# Substitutions in a minibinder against an actinomycete HEAT repeat protein

The starting design was a 69-residue minibinder that laid its second and fourth helices against a largely helical surface of a HEAT repeat protein from Actinomycetes.

Target sequence: MADDPDARVRIAAFHALSCDRCKSDSCAPGPDRVLEPALHHLSSDPDPQVRLRAAELVGKFAHSDARAVAALKASHTKDPSPAVRKKAGWYAPGGTIYERTAPPAP

Starting binder sequence: SFRFSDREIDEIARAIPNVDVIESLAEEFRRRYPGVTEESARDLQRQLAARSGDPELAEIFVDFVLDNQ

Here is the predicted structure of the unmutated complex.
Amino acid sequence: MADDPDARVRIAAFHALSCDRCKSDSCAPGPDRVLEPALHHLSSDPDPQVRLRAAELVGKFAHSDARAVAALKASHTKDPSPAVRKKAGWYAPGGTIYERTAPPAP
Amino acid sequence: SFRFSDREIDEIARAIPNVDVIESLAEEFRRRYPGVTEESARDLQRQLAARSGDPELAEIFVDFVLDNQ
């Protein structure tokens, strides 16, 4: 699953965990079951494609969980892959995806 | 240089303001156009920016298209 040695299996696991519609219609695990593995692999996975997919999943929590914001900011600054840095930046506060998905101001 | 039809560019330009679908739309585009070059993708980006009025989302879409290149 998410800890499989094959990067393609890890990518598929994160894709399955990111389906918001399935979570609302099933007994999906809570945010810690989804966000925790994504945070781990975003910071630590050796494969930049896995880190890209982890960043997308972490980004879904950026409006609701401070750990997601911290991880996206760290990846935006420190990840060795230019692609991961750019994607993390879009999901971090001030990024285009973050700003376009923000809830309306009160 | 590879050219995309005006119809396809318009369809993409109308869809990309919906940020929720950018990732899946880019994946479908990669499947339909395997081996798209960075040069032709950046040309598409410029066309999408002009048609949508949203240069940042056009950049995001094309960067997702190029992520697996």

On the binder's helix 4, Ile60 and Phe64 covered target Trp90 and Ile97, while Asp63 and Asp67 paired with target Lys86 and Lys87. Helix 2 contributed Val19 and Glu23, and the binder's loop residue Asp54 paired with target Arg100. All structures and binding outcomes here are predictions, with no measurements behind them. Each mutant was built from and compared with the baseline, the best design up to that point.

## I60G

Binder Ile60, on helix 4, rested against target Trp90, Thr96 and Ile97. Removing its side chain was predicted to be neutral, and the baseline stayed. Gly60 only grazed Trp90, but binder Leu57 and Asp63 gained packing on target Thr96 and Lys86, respectively, which may have compensated.

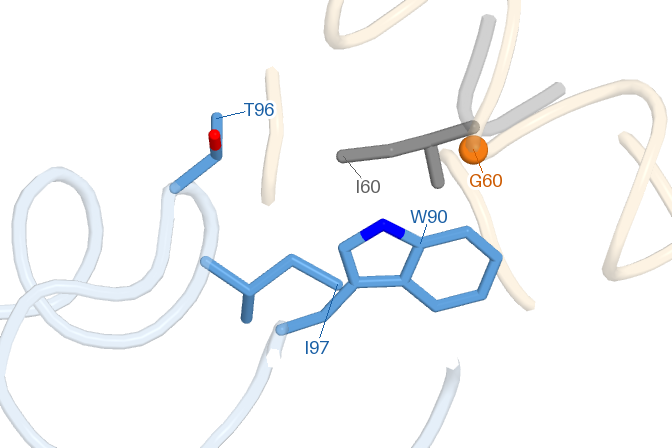
I60G beside target Trp90, Thr96 and Ile97, with the old side chain gray, the new residue orange and target residues blue. Dashes in these pictures mark polar contacts in a single prediction; the description keeps to bonds found in a majority of the models.

## F64Y

The ring of binder Phe64, also on helix 4, lay against target Lys87, Trp90 and Ile97. Tyrosine was neither favored nor disfavored by the calculation and was not kept. It touched target Glu56 and Lys87 and hydrogen-bonded to Tyr91, apparently an even trade for the lost hydrophobic contact with Trp90 and Ile97.

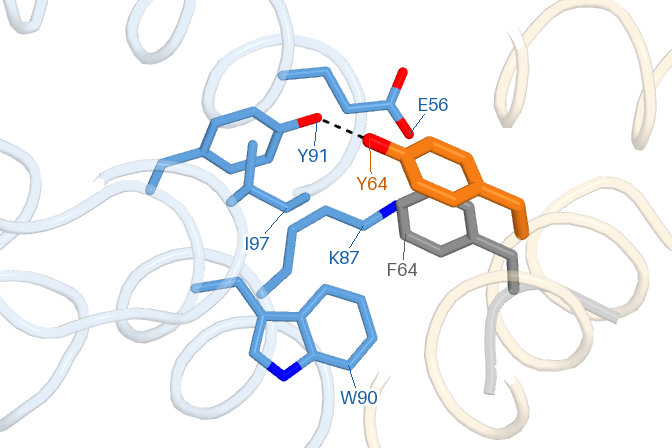
F64Y among target Glu56, Lys87, Trp90, Tyr91 and Ile97.

## D67V

Binder Asp67, late in helix 4, had a salt bridge to target Lys87, a backbone hydrogen bond with Gln49 and contact with Leu52. Valine was predicted to be harmless, though it was not adopted. It hardly reached the target, but binder Asp63 switched its salt bridge from target Lys86 to Lys87, perhaps covering for the missing carboxylate.

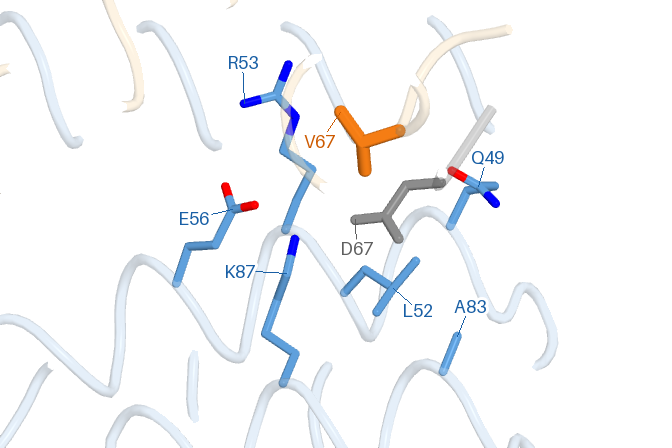
D67V with target Gln49, Leu52, Arg53 and Lys87.

## V19W/I60K

Binder Val19, on helix 2, touched target Ile97, Arg100 and Thr101, next to the patch covered by binder Ile60. The pair was predicted to weaken binding greatly and was dropped. The mutant could not be placed reliably on the target. Tryptophan may have crowded the site, or lysine may have brought charge onto a nonpolar surface, but neither was tested alone.

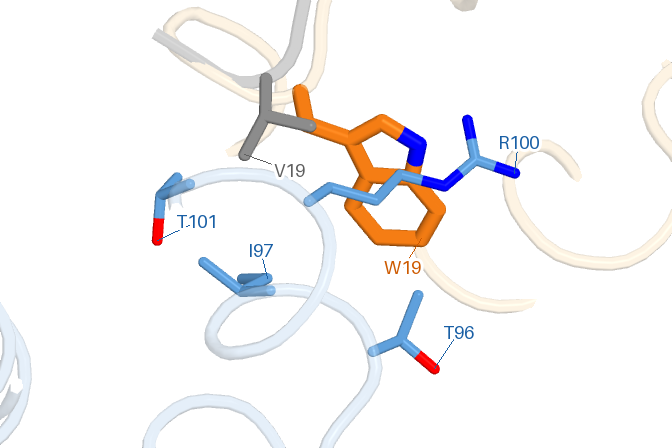
V19W with target Thr96, Ile97, Arg100 and Thr101.

## L57R

Binder Leu57, on helix 4, leaned on target Arg100. The predicted effect of arginine was negative, and leucine stayed. The modelled complex was too uncertain to give contacts, although repulsion between the new positive charge and Arg100 was a plausible cause.

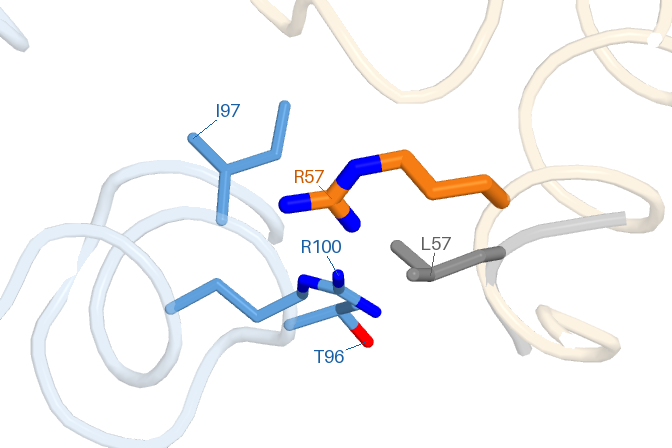
L57R near target Thr96, Ile97 and Arg100.

## D20W

Binder Asp20, on helix 2, had no consistent contact with the target. Tryptophan was predicted to strengthen binding, and this mutant became the baseline. Trp20 reached target Thr101, probably burying more surface than the short aspartate could. Elsewhere, binder Glu27 gained a salt bridge to target Arg53, and binder Glu56 exchanged its hydrogen bond with target Thr96 for a salt bridge to Arg100.

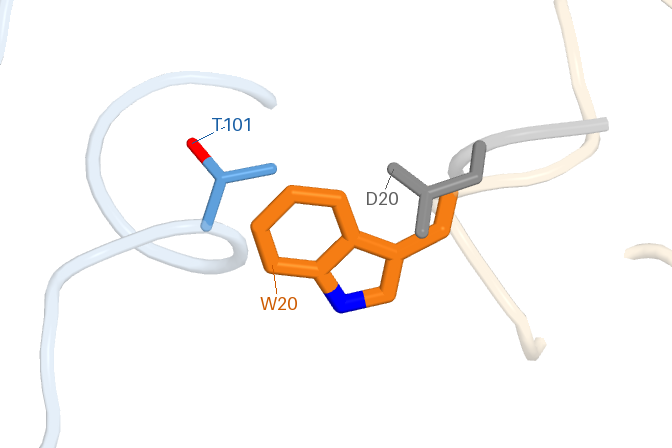
D20W next to target Thr101.

## A15M/F64M

Binder Ala15, on helix 1, lacked a steady target partner, whereas Phe64 now touched target Glu56, Lys87, Trp90, Tyr91 and Ile97. The pair was predicted to be beneficial, and both substitutions were carried forward. Met15 stayed out of contact, and Met64 settled against target Lys87, Trp90 and Tyr91. A flexible side chain may have fitted this aromatic patch better, but an indirect contribution from Met15 could not be excluded.

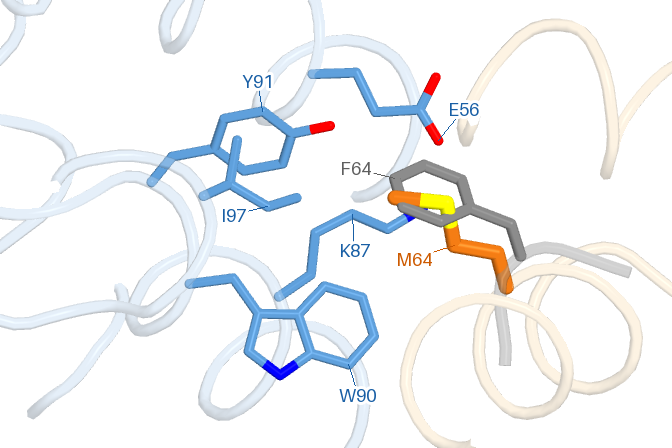
F64M among target Glu56, Lys87, Trp90, Tyr91 and Ile97.

## E23K/D63N

Binder Glu23, on helix 2, paired with target Lys60 and hydrogen-bonded to Tyr91, but sat close to the like charge of target Glu56. Binder Asp63 paired with target Lys86 and touched Trp90. The calculation strongly disfavored the mutant, which was set aside.

The binder shifted as Lys23 formed a salt bridge to target Glu56. Binder residues 23 and 64 both lost target Tyr91, and the salt bridges to target Lys60 and Lys86 disappeared. These losses probably outweighed the new charge pair, though the two substitutions could not be judged separately.

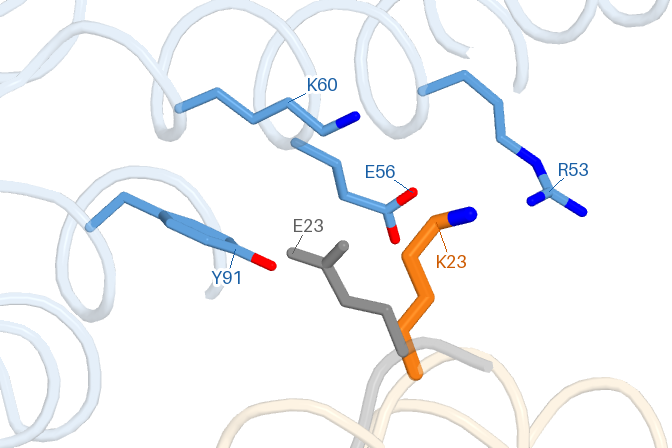
E23K with target Arg53, Glu56, Lys60 and Tyr91.

## E23P

Binder Glu23, still lying among target Glu56, Lys60 and Tyr91, was next replaced by proline. The predicted effect was large and positive, and E23P joined the baseline. Pro23 rested on target Glu56, and binder Trp20 gained packing against target Gly59 and Lys60. The compact, uncharged ring likely relieved repulsion and let helix 2 sit more snugly, repaying the loss of glutamate's polar contacts.

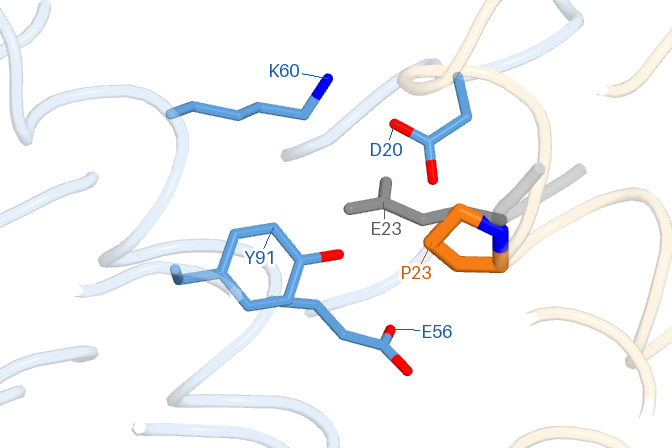
E23P with target Asp20, Glu56, Lys60 and Tyr91.

## P23N/L25I

Binder Pro23 touched target Glu56, while Leu25 on the same helix made no lasting target contact. The pair was predicted to be very harmful and was discarded. Asn23 hydrogen-bonded to target Tyr91, but binder Trp20 lost target Gly59 and binder Met64 lost Tyr91. This suggested that proline's shape mattered as well as its lack of charge, although Ile25, also out of contact, might have disturbed the binder's fold.

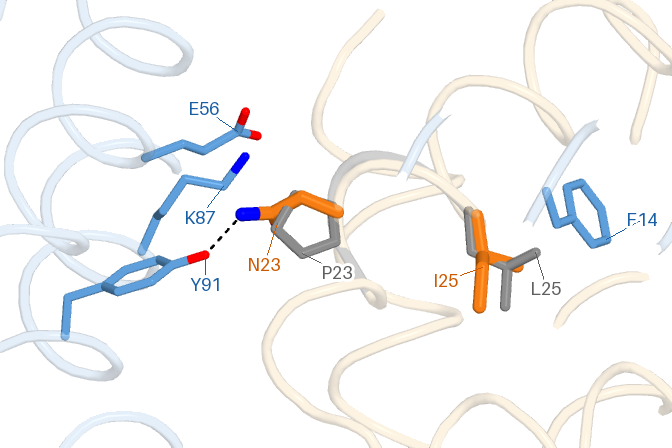
P23N/L25I with target Phe14, Glu56, Lys87 and Tyr91, the old binder overlaid on the new pose.

## D54I

Binder Asp54, in the loop before helix 4, formed a salt bridge with target Arg100. Isoleucine was predicted to be strongly deleterious, so aspartate remained. No dependable bound arrangement emerged. A hydrophobic side chain cannot pair with arginine's charge, and it may also have suited the loop poorly.

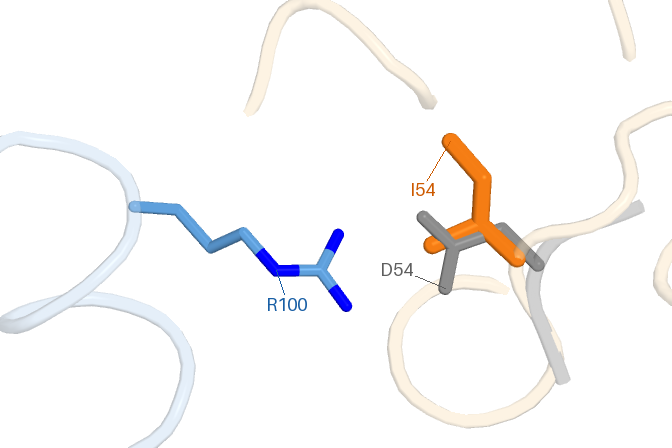
D54I beside target Arg100, the mutant overlaid on the earlier design's pose.

## D63Q

Binder Asp63, on helix 4, lay against target Trp90 and Lys86 and formed a salt bridge with the latter. Glutamine was predicted to weaken binding sharply and was not kept. Gln63 retained Trp90 but offered Lys86 only a hydrogen bond, and the binder's tail lost packing on target Arg53 and Gln49. The negative charge therefore seemed important here.

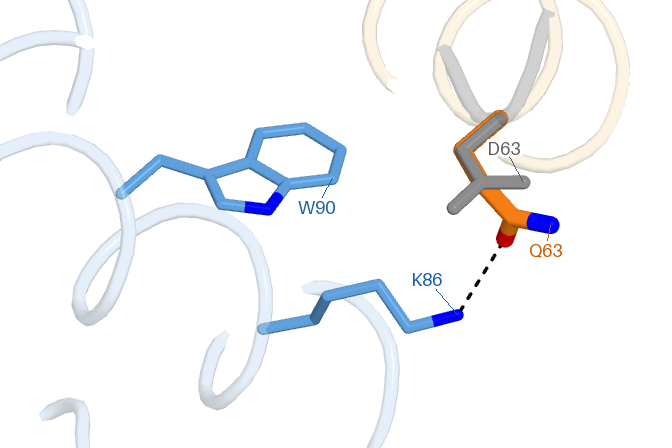
D63Q with target Lys86 and Trp90, the old binder overlaid on the new pose.

## W20H/N68D

Binder Trp20 covered target Gly59, Lys60 and Thr101. Asn68, in the binder's tail, touched target Arg53 and hydrogen-bonded to target Glu56 and Lys87. The predicted effect was strongly negative, and the baseline stood.

The binder moved, His20 reached only Thr101, and Asp68 disengaged. The smaller ring probably buried less surface, and aspartate lacks the amide that can donate a hydrogen bond to glutamate. Either could have driven the result.

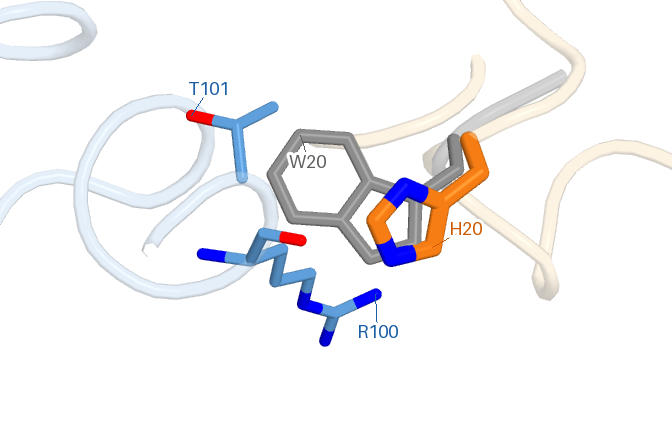
W20H near target Arg100 and Thr101, the old binder overlaid on the new pose.

## L57I/Q69E

Binder Leu57 touched target Arg100, and the terminal Gln69 met target Gln49 through packing and a backbone hydrogen bond. The pair was heavily disfavored by the calculation and was dropped. Ile57 still touched Arg100, but Glu69 came away, and binder Glu27 lost its salt bridge to target Arg53. The contacts pointed toward the newly charged tail, without ruling out a cost from isoleucine's branching in helix 4.

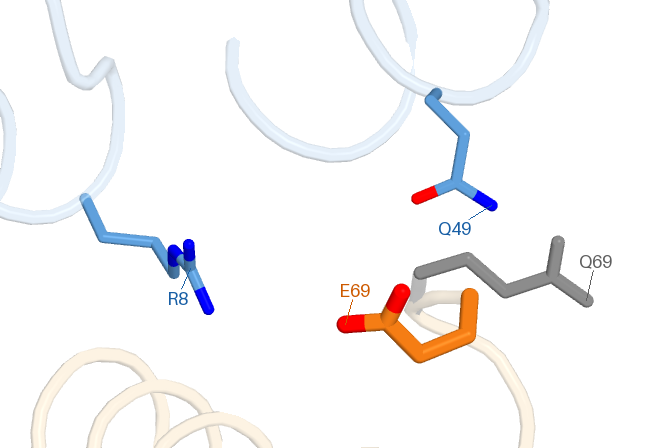
Q69E with target Arg8 and Gln49, the old binder overlaid on the new pose.

## E28R/R30S

On helix 2, binder Glu28 paired with target Arg21, while binder Arg30 sat near the like charge of target Arg53. The mutant was predicted to be harmful and was not adopted. Neither new residue held a target contact, and binder Glu27 lost its salt bridge to Arg53. Giving up these charge pairs probably cost more than any relief from removing Arg30.

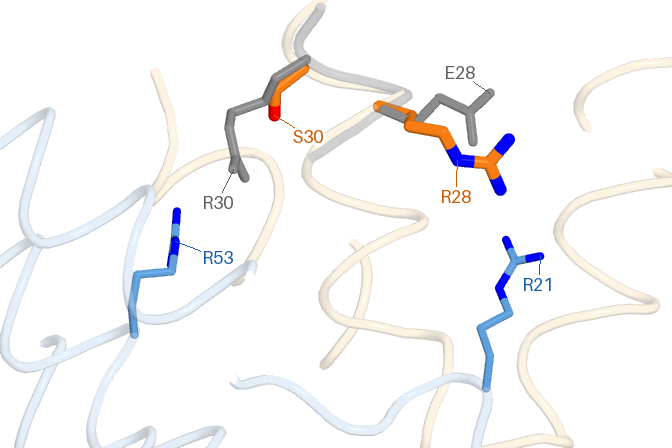
E28R/R30S with target Arg21 and Arg53.

## N68Q

Binder Asn68 linked the tail to target Arg53, Glu56 and Lys87. Lengthening it to glutamine was predicted to weaken binding, and asparagine was retained. Gln68 still touched Arg53 but lost the hydrogen bonds, and binder Gln69 let go of target Gln49. The extra methylene likely carried the amide out of position.

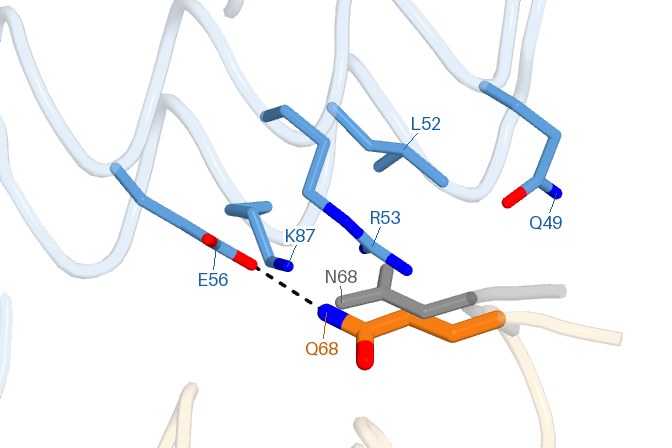
N68Q with target Gln49, Arg53, Glu56 and Lys87.

## A15M/D20W/E23P/F64M and what the target wants

The best design carried A15M/D20W/E23P/F64M. It was predicted to bind far better than the starting design, with a confidently modelled interface.

Final binder sequence: SFRFSDREIDEIARMIPNVWVIPSLAEEFRRRYPGVTEESARDLQRQLAARSGDPELAEIFVDMVLDNQ

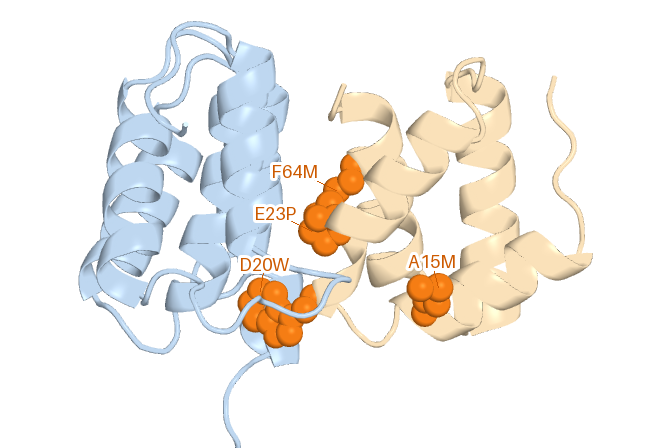
The final complex, with the target pale blue, the binder pale orange and the side chains that differ from the start as orange spheres.

On helix 2, the predictions favored a large aromatic at binder position 20, spanning target Gly59, Lys60 and Thr101, and a compact proline at 23 against target Glu56. Binder Val19, Ile60 and Met64 covered the nonpolar surface around target Trp90, Tyr91 and Ile97. That region allowed some latitude, since the starting design tolerated glycine at 60 or tyrosine at 64. Met64 was tested only together with Met15.

Around this center, the predictions favored acidic binder residues facing basic target residues: most clearly Asp54 at Arg100 and Asp63 at Lys86, and probably Glu27 at Arg53 and Glu28 at Arg21. Binder Asp67 was replaceable in the starting design. In the tail, the short amide of Asn68 was preferred, with Gln69 lying against target Gln49.

The calculations argued against removing the charge at binder position 54 or 63, putting arginine at 57, or lengthening residue 68. Bulk at 19, a smaller ring at 20, lysine or asparagine at 23, arginine at 28, lysine at 60 and acids in the tail also looked unfavorable, but each was seen only alongside another substitution.